# Shaping an antibody against cytochrome c

A helix-borne tryptophan, flanked by glutamates and leucines, marks this site on cytochrome c from Gammaproteobacteria incertae sedis. The binder is an antibody Fv. Every structure and outcome here is computed rather than measured.

Target: MRREIRYICLGLFLPLSMNGSVQAETDTAAELQDHRQLVEMPAKTRALMRADMQDHLAALTTIFALLADDQYEKAGEVAEQRMGKSTMGKHRESGVPPGRYMPLAMRELGWGMHESASELAEVAKQGDVNKTYTALQKLTAGCVGCHMAYRTR

Starting design: VH: EVQLVESGGGLVQPGGSLRLSCAASGFTRSGRLSHWVRQAPGKGLEWVASINTFSDDTSYADSVKGRFTISADTSKNTAYLQMNSLRAEDTAVYYCARYLFNLLSSGTPDSRWYWGQGTLVTVSS VL: DIQMTQSPSSLSASVGDRVTITCRASQSISDDLAWYQQKPGSAPSLLIYSASNLASGVPSRFSGSRSGTDFTLTISSLQPEDFATYYCQQSNDEDRMTFGQGTKVEIK

Predicted structure:
């Protein structure tokens, strides 16, 4: 059961197929042109990436909930455990680690994101709301940078 | 305006040493990746060494392993190439190349390689 | 190590000609290929980054394209100031740059 989102209301585009009988999608995609760089990777790698992206979004939700409850140190622990430098290379043994297929600028964003998550973990221990929001902004800017620049299909 | 300035080149006898510096200015983001690239007279570009300050990894071309050492001082935005046991075949213009990454306020990445002007190293008796 | 095979090693062309230079990578490098122009006595100058993006200040007669591991630099209408040596460079491997052998373009 496949659901393709082909028109403006959802803003999603499918990659063009060279076995093209997708002229209708091609015409629609040209009108809604997606300027993000396509990053070609195996289907298993895309699945690993999607799982990581979903987990990162869930981690951010948890961090915000803990901060809203004044549990700053726990929010920092979640940031490190789910997004910090300690999570680098968790797919190394998969045979298709995502970094192998990424352009350098995308990997640079990843390095920055993991560093920012570890920085948030340390800053949050201080309990200062302004410093914690500054660290969160830096972390989420990395997320935005990658999602604004790259697509996998 | 981003500028990379190499210094430390000169004339040296075989077996001698030189230390090259590459100072960066005019950018708003740190550069984690620095490379040295050389070009002998009339030849193409040859990669020499790299440092990644995120991972602290260094790498060297086979022709310079054991003789050259790349390093960086991130607080000064400067990369260095210590060249020991110099040989005539090390004669070249040495360029610093740095990958400078900037994340715009929109969240859009903006990155590219920057090169210095080159510094000439001449190894001759 | 990622090897970059650039061709041709040299070419001669007239002002107004369309010129193509190719590079092939020995393995996938995503879009991490740059094209540089180098004039005698100068450092390399960036023309194209990320395979197809024109660098700031570079004339629109320059373009880059990718098909798998094959990359092409095109000059649509050669000008006298385009006399130079051109290099492709991969930087997908953050630990090691590799360059094509260079293409010397001579204007007749």
């Amino acid at each position: 059961m496949r659901r393709e989102i082909r028109y403006i209301c959802l803003g999603l585009f499918l990659p063009l197929s060279m076995n093209g009988s997708v002229q209708a999608e091609t015409d629609t995609a040209a009108e809604l042109q997606d300027h993000r760089q396509l990053v070609e990777m195996p289907a298993k790698t895309r699945a690993l990436m999607r799982a990581d992206m979903q987990d990162h979004l869930a981690a951010l939700t948890t961090i915000f909930a803990l901060l809203a409850d004044d549990q700053y140190e726990k929010a920092g622990e979640v940031a490190e455990q789910r997004m910090g430098k300690s999570t680098m290379g968790k797919h190394r043994e998969s045979g298709v680690p995502p970094g192998r297929y990424m352009p350098l600028a995308m990997r640079e964003l990843g390095w920055g994101m993991h560093e920012s998550a570890s920085e948030l973990a340390e800053v949050a221990k201080q309990g200062d709301v302004n410093k914690t929001y500054t660290a969160l902004q830096k972390l989420t800017a990395g997320c935005v940078g990658c999602h604004m620049a790259y697509r996998t299909r | 305006e981003v500028q990379l300035v190499e210094s430390g080149g000169g004339l040296v006898q075989p077996g001698g040493s030189l230390r090259l510096s590459c100072a960066a200015s005019g950018f708003t983001r740190s550069g984690r990746l620095s490379h040295w690239v050389r070009q002998a007279p009339g030849k193409g570009l040859e990669w020499v060494a790299s440092i990644n300050t995120f991972s602290d990894d260094t790498s060297y071309a086979d022709s310079v392993k054991g003789r050259f050492t790349i390093s960086a001082d991130t607080s000064k935005n400067t990369a260095y190439l210590q060249m020991n046991s110099l040989r005539a075949e090390d004669t070249a213009v040495y360029y610093c190349a740095r990958y400078l990454f900037n994340l715009l306020s929109s969240g859009t990445p903006d990155s590219r390689w920057y090169w210095g002007q080159g510094t000439l190293v001449t190894v001759s008796s | 190590d990622i090897q970059m095979t650039q061709s041709p090693s040299s070419l001669s062309a007239s002002v107004g000609d369309r010129v193509t230079i190719t590079c092939r990578a020995s393995q996938s490098i995503s879009d991490d290929l740059a094209w540089y122009q180098q004039k005698p006595g100068s450092a390399p100058s960036l023309l194209i980054y990320s395979a197809s993006n024109l660098a700031s200040g570079v004339p629109s007669r320059f373009s880059g394209s990718r098909s798998g591991t094959d990359f092409t630099l095109t000059i649509s209408s050669l000008q006298p100031e385009d006399f130079a040596t051109y290099y492709c460079q991969q930087s997908n491997d953050e630990d090691r740059m590799t360059f094509g052998q260079g293409t010397k373009v001579e204007i007749k």

Binder residues carry HC (heavy chain) or LC (light chain), and unprefixed residues belong to the target. Numbering is sequential along each chain. Each round is compared with the current lead, initially the starting design.

## Round 1: HC R32H + HC L103R + LC D93K

HC Arg32 forms salt bridges with Glu108 and Glu115 and touches Trp111, HC Leu103 meets Ala141, and LC Asp93 grazes Arg107. How do histidine, arginine and lysine fare in their places?

Prediction: The variant ranks far lower and cannot be placed reliably. Histidine, mostly uncharged, may forfeit the salt bridges, though any of the three mutations could be responsible.

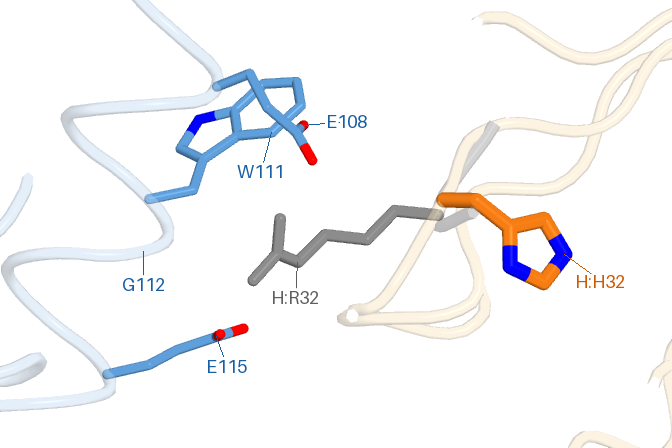
HC R32H overlaid near Glu108, Trp111, Gly112 and Glu115, with the old side chain gray, the new one orange and target residues blue. Each close-up shows one of several predicted models, with close polar atoms joined by dashes; the text follows the consensus of the predictions, so the two can differ.

## Round 2: HC S105K + HC P109Y

HC Ser105 has no steady partner, while HC Pro109 rests against Leu109, Gly145 and Ala149. What do lysine and tyrosine do here in CDR-H3?

Prediction: The pair ranks higher and becomes the current lead. HC Tyr109 keeps those contacts and reaches Tyr150 with a hydrogen bond, while HC Lys105 touches Gln137 and bonds to it through its own backbone. Either addition may help.

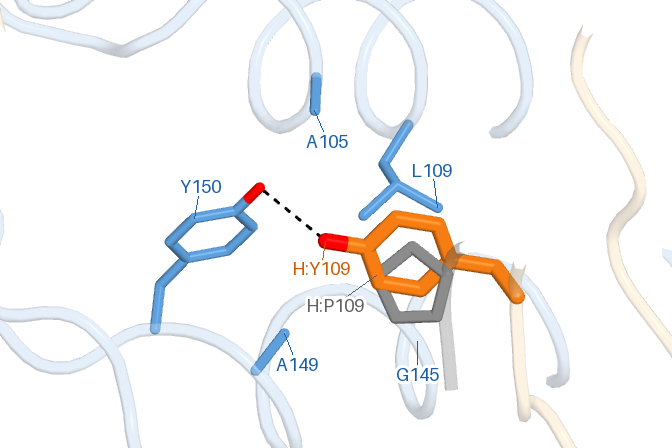
HC P109Y with Leu109, Gly145, Ala149 and Tyr150.

## Round 3: HC R32F + LC D32G + LC E94K

HC Arg32 pairs with Glu108 and Glu115, LC Asp32 hydrogen-bonds to the Leu104 backbone, and LC Glu94 pairs with Arg107. What if two charges go and the third reverses?

Prediction: This ranks far lower, with no trustworthy pose. Phenylalanine and glycine cannot make those polar side-chain links, and lysine probably repels Arg107.

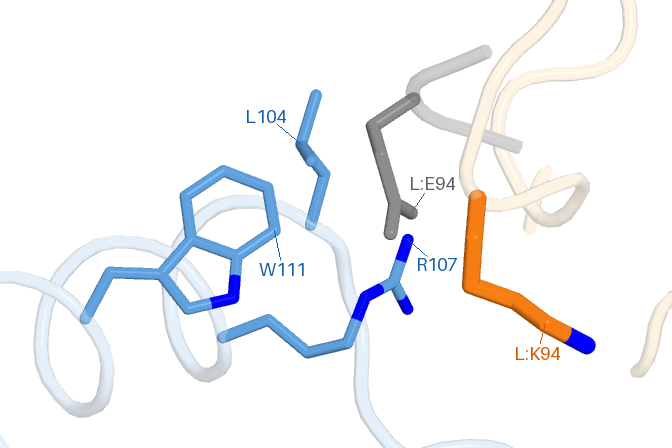
LC E94K overlaid near Leu104, Arg107 and Trp111.

## Round 4: HC Y99L + HC L104N + HC Y109R

HC Tyr99 lies against Leu104 and Glu108, HC Leu104 brushes Ala141, and HC Tyr109 touches Leu109, Gly145, Ala149 and Tyr150. How do leucine, asparagine and arginine compare?

Prediction: They rank lower. The pose shifts, HC Leu99 retains only Glu108, and neither HC Asn104 nor HC Arg109 finds a steady partner. The largely nonpolar patch around Leu109 probably suits a ring better than a charge.

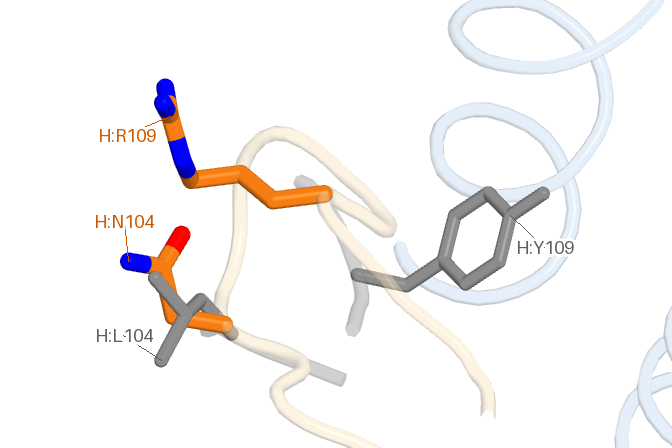
HC Y109R and HC L104N, with the two binders overlaid.

## Round 5: HC F101R + HC L104Y + LC S30W

HC Phe101 covers Glu108 and Leu109, HC Leu104 skims Ala141, and LC Ser30 touches Pro103. What comes of an arginine and two new aromatics?

Prediction: The design ranks lower. LC Trp30 spreads over Val39, Glu40, Tyr101 and Pro103, but HC Tyr104 makes no lasting contact. HC Arg101 gains a salt bridge to Glu108 while losing Leu109, and that lost hydrophobic packing may outweigh the gains.

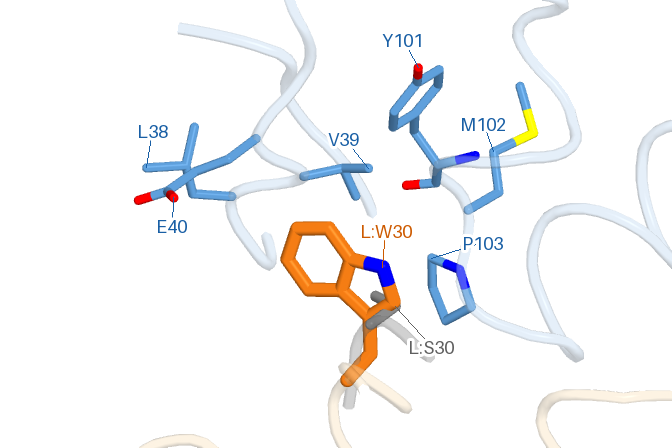
LC S30W with Val39, Glu40, Tyr101 and Pro103.

## Round 6: HC F54Y + HC Y99R + LC S30Y

HC Phe54 contacts Lys85, Met88, Trp111 and Glu115, HC Tyr99 meets Leu104 and Glu108, and LC Ser30 touches Pro103. What happens with tyrosine, arginine and tyrosine?

Prediction: Ranking higher, this becomes the current lead. In a shifted pose, HC Arg99 forms a salt bridge with Glu108, which HC Arg32 releases. LC Tyr30 covers Val39 and Tyr101 through Pro103, hydrogen-bonding to the Glu40 and Tyr101 backbones. These gains plausibly offset HC Tyr54 keeping only Trp111.

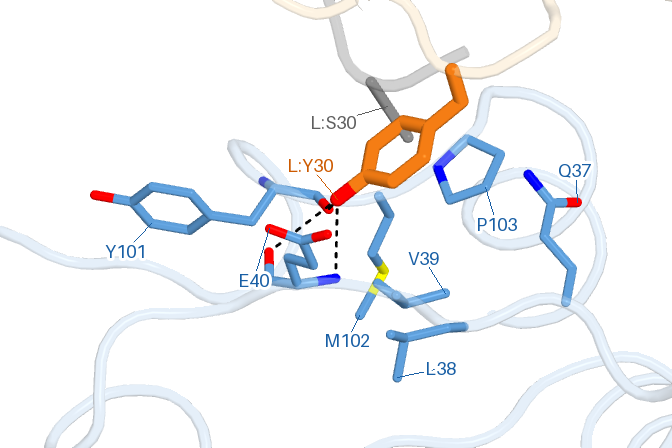
LC S30Y with Val39, Glu40, Tyr101, Met102 and Pro103.

## Round 7: HC R99Y + LC Y30R + LC D32E

HC Arg99 pairs with Glu108, LC Tyr30 spans Val39 and Pro103, and LC Asp32 meets Pro103 and Leu104. How do tyrosine, arginine and glutamate fare?

Prediction: The result ranks far lower. The pose moves and HC Tyr99 lacks the salt bridge. LC Arg30 keeps only a bond to the Tyr101 backbone, while LC Glu32 still bonds to the Leu104 backbone but no longer nestles against that residue. Looser CDR-L1 packing is a likely cause.

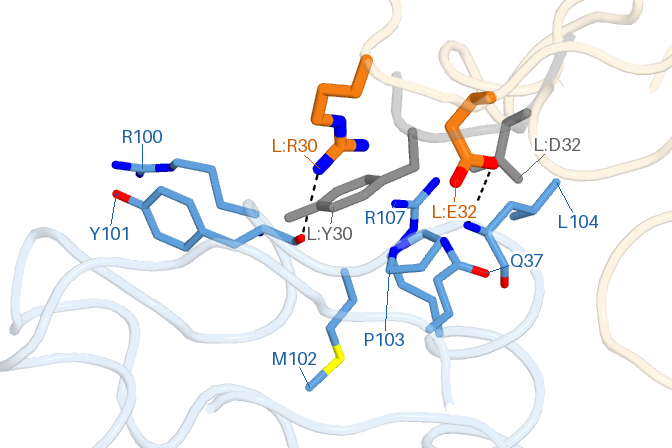
LC Y30R and LC D32E with Tyr101, Pro103 and Leu104.

## Round 8: HC S106H + LC D32F

HC Ser106 grazes Val144, and LC Asp32 hydrogen-bonds to the Leu104 backbone. What if both become rings?

Prediction: The variant ranks far lower, and its placement is uncertain. Phenylalanine's side chain cannot accept that hydrogen bond and may crowd Pro103, although the histidine could also contribute.

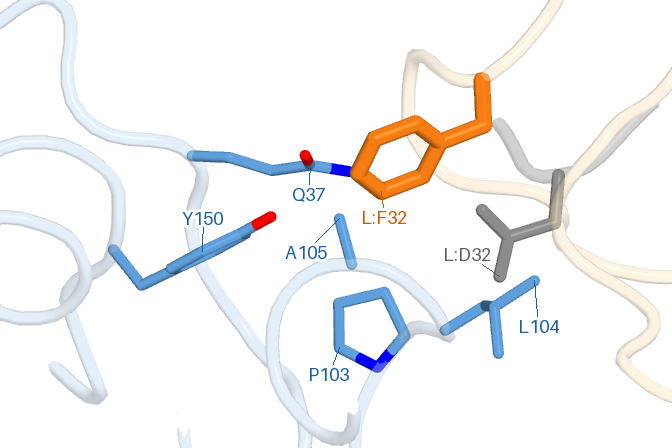
LC D32F with Gln37, Pro103, Leu104 and Ala105.

## Round 9: HC L33V + LC N92Y

HC Leu33 touches Leu104 and Trp111, while LC Asn92 bonds to the Met102 backbone and, through its own backbone, to Arg107. What follows from shrinking one and enlarging the other?

Prediction: Together they rank far lower. HC Val33 loses both partners, probably for lack of reach. LC Tyr92 keeps Arg107 and touches Pro103 but exchanges the Met102 backbone for that of Arg100, perhaps a poorer fit.

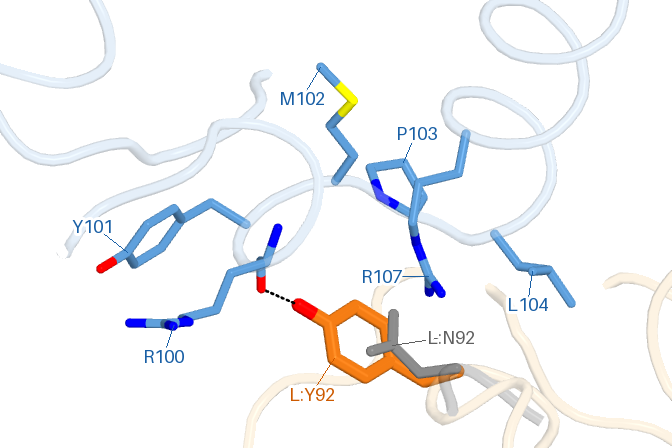
LC N92Y with Arg100, Met102, Pro103 and Arg107.

## Round 10: HC Y54I + HC R99M + LC D93L

HC Tyr54 leans on Trp111, HC Arg99 engages Leu104 and Glu108, and LC Asp93 brushes Arg107. How do three nonpolar replacements do?

Prediction: They rank lower. As the pose shifts, HC Ile54 adds Lys85, Met88 and Glu115, while LC Leu93 makes only glancing contacts. HC Met99 keeps just Leu104, and HC Ser111 loses its bond to Glu108. Those losses may matter, even though HC Arg32 regains that glutamate.

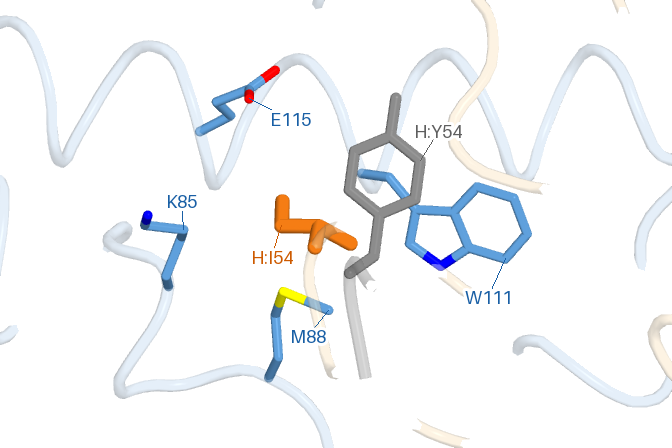
HC Y54I overlaid near Lys85, Met88, Trp111 and Glu115.

## Round 11: HC G31S + HC L104F + HC G107Y

HC Gly31 has no steady partner, HC Leu104 grazes Ala141, and HC Gly107 skims Ala141, Val144 and Gly145. What does added bulk bring?

Prediction: This design ranks higher and takes over as the current lead. HC Tyr107 lies across Ala141, Val144 and Met148, while HC Lys105 releases Gln137. Covering that hydrophobic helix face is a plausible reason, though HC Ser31 and HC Phe104, both without steady contacts, could act indirectly.

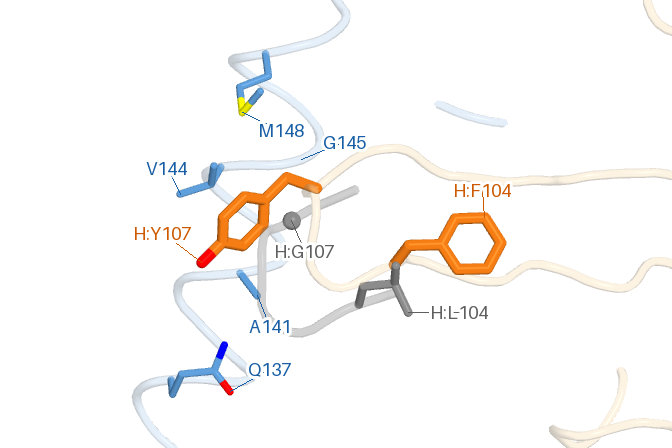
HC G107Y and HC L104F with Ala141, Val144 and Met148.

## Round 12: HC R99P + HC F101V + LC S91G

HC Arg99 engages Leu104 and Glu108, HC Phe101 covers Glu108 and Leu109, and LC Ser91 just reaches Leu104. What if all three get smaller?

Prediction: The trimmed design ranks lower. In an altered pose, HC Pro99 keeps only Leu104, HC Val101 trades Leu109 for Ala105, and LC Gly91 stays marginal. Lost reach, or proline reshaping CDR-H3, may explain it.

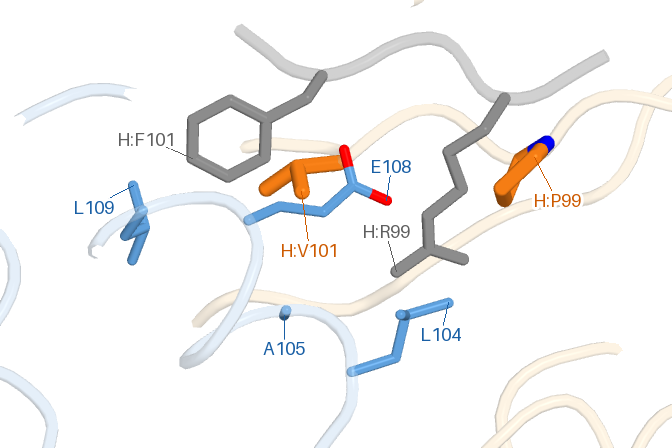
HC R99P and HC F101V with Leu104, Ala105, Glu108 and Leu109.

## Round 13: HC Y107G + LC Y30R + LC N92Y

HC Tyr107 covers Ala141, Val144 and Met148, LC Tyr30 spans Val39 and Pro103, and LC Asn92 bonds to Met102 and Arg107. How do glycine, arginine and tyrosine compare?

Prediction: They rank far lower, yielding no dependable pose. Removing rings from two separate patches probably hurts, and LC Tyr92 may add to the cost.

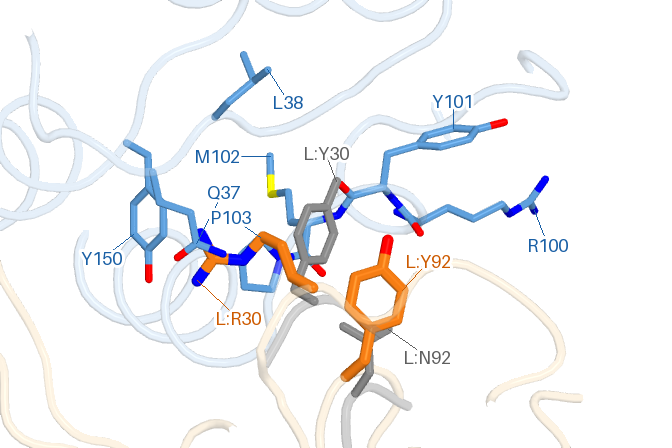
LC Y30R and LC N92Y overlaid near Tyr101, Met102 and Pro103.

## Round 14: HC R32F + HC N52V + HC Y54N

HC Arg32 pairs with Glu115, HC Asn52 grazes Trp111, and HC Tyr54 touches both. What do phenylalanine, valine and asparagine do?

Prediction: The variant ranks far lower. HC Phe32 meets Met88, Trp111 and Glu115, HC Val52 meets Trp111, and HC Asn54 touches only Met88. The pose shifts and HC Tyr109 loses Tyr150. The new packing apparently cannot repay that loss and the missing salt bridge.

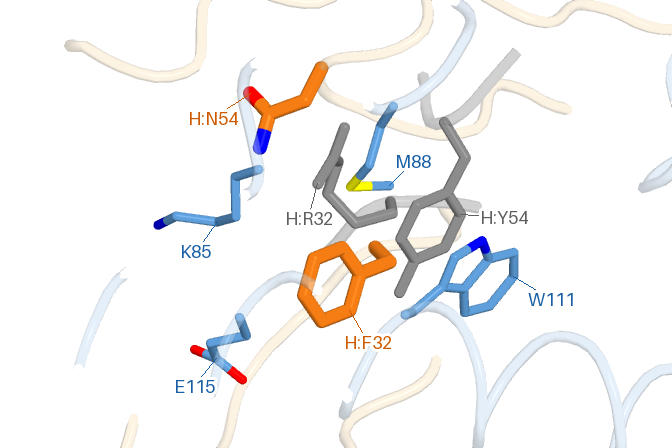
HC Y54N and HC R32F overlaid near Met88, Trp111 and Glu115.

## Round 15: HC L33I + HC Y54F + LC N92D

HC Leu33 and HC Tyr54 both touch Trp111, and LC Asn92 bonds to the Met102 backbone. How do their close chemical relatives fare?

Prediction: The trio ranks far lower, with no reliable placement. Aspartate lacks asparagine's hydrogen-bond donor, and isoleucine's branching may fit poorly. HC Phe54 seems less suspect, since earlier leads carry it.

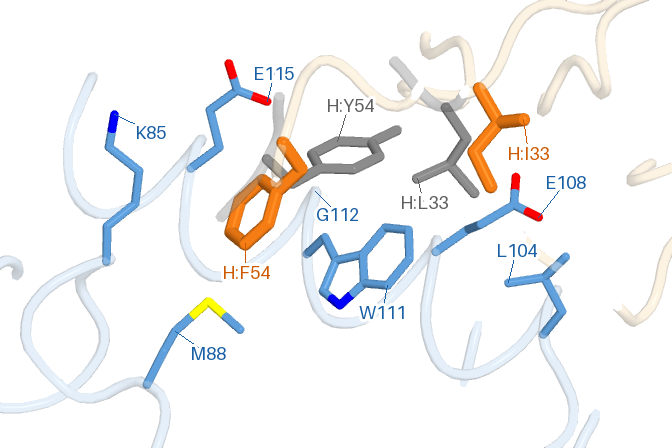
HC Y54F and HC L33I with Met88, Leu104, Trp111 and Glu115.

## Round 16: HC R32Y + HC R99D + LC N92W

HC Arg32 pairs with Glu115, HC Arg99 with Glu108, and LC Asn92 bonds to Met102 and Arg107. What comes of tyrosine, aspartate and tryptophan?

Prediction: This ranks far lower. The binder adopts a different pose, with HC Tyr32 and HC Asp99 disengaged and LC Trp92 against Arg92 and Glu93. Losing both arginines and bringing an acid toward Glu108 probably disfavors the earlier arrangement.

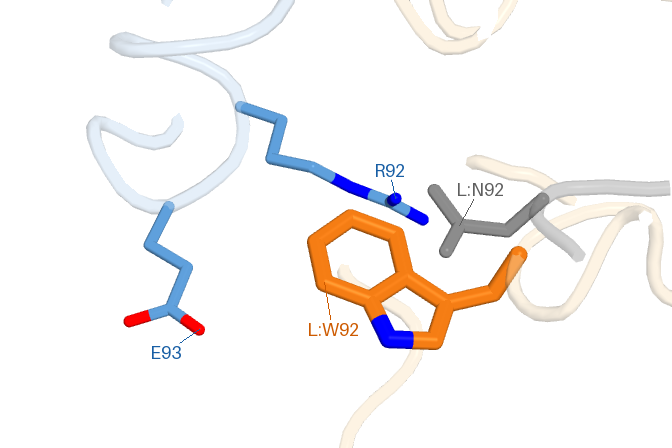
LC N92W overlaid near Arg92 and Glu93.

## Round 17: HC R99Y + LC Y30N

HC Arg99 engages Leu104 and Glu108, while LC Tyr30 covers Val39 and Tyr101 through Pro103. What happens with tyrosine and asparagine?

Prediction: The pair ranks about level, so the current lead stays. HC Tyr99 touches both partners, and LC Asn30 keeps Pro103 and the Tyr101 backbone bond. HC Arg32 picks up the Glu108 salt bridge, which may compensate for the lost arginine.

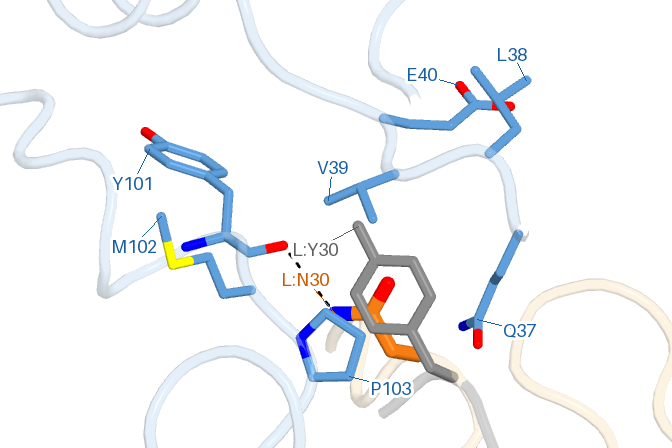
LC Y30N with Val39, Glu40, Tyr101 and Pro103.

## The mutations carried forward

The best design comes from round 11 and ranks far higher than the start, with a confidently predicted interface. It carries HC G31S + HC F54Y + HC Y99R + HC L104F + HC S105K + HC G107Y + HC P109Y + LC S30Y.

Final design: VH: EVQLVESGGGLVQPGGSLRLSCAASGFTRSSRLSHWVRQAPGKGLEWVASINTYSDDTSYADSVKGRFTISADTSKNTAYLQMNSLRAEDTAVYYCARRLFNLFKSYTYDSRWYWGQGTLVTVSS VL: DIQMTQSPSSLSASVGDRVTITCRASQSIYDDLAWYQQKPGSAPSLLIYSASNLASGVPSRFSGSRSGTDFTLTISSLQPEDFATYYCQQSNDEDRMTFGQGTKVEIK

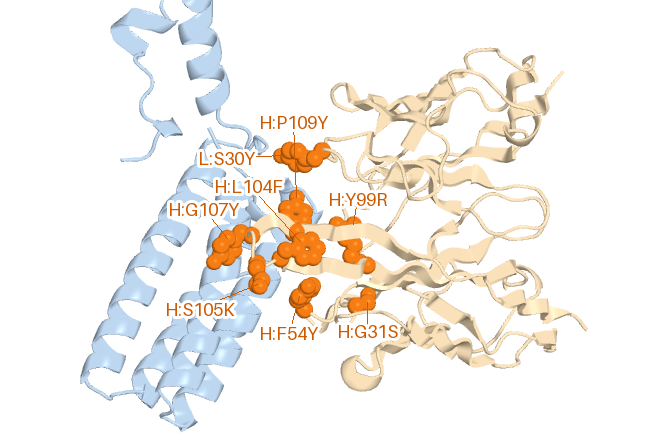
The final complex, with the target pale blue, the binder pale orange and side chains that differ from the start as orange spheres.

## What does this target want from a binder?

Every round combines mutations, so single-position preferences are inferences. The predictions favor hydrophobic CDR-H3 cover over the helices: HC Phe101 and HC Leu103 on Leu109, HC Tyr107 across Ala141, Val144 and Met148, and HC Tyr109 bonding to Tyr150. HC Leu33 and an aromatic at HC 54 suit Trp111.

They also favor complementary charges, with HC Arg32 at Glu115, HC Arg99 at Glu108 and LC Glu94 at Arg107. The backbone around Pro103 suits small polar partners, LC Asp32 and LC Asn92, with LC Tyr30 alongside. Tyrosine at HC 99 combined with asparagine at LC 30 serves about equally well.

The predictions argue against replacing HC Arg32, HC Leu33, LC Asp32 or LC Asn92, since every variant that does so ranks far lower, even with similar side chains. They also suggest avoiding arginine at HC 101, HC 109 and LC 30, where the target offers substantial nonpolar surface.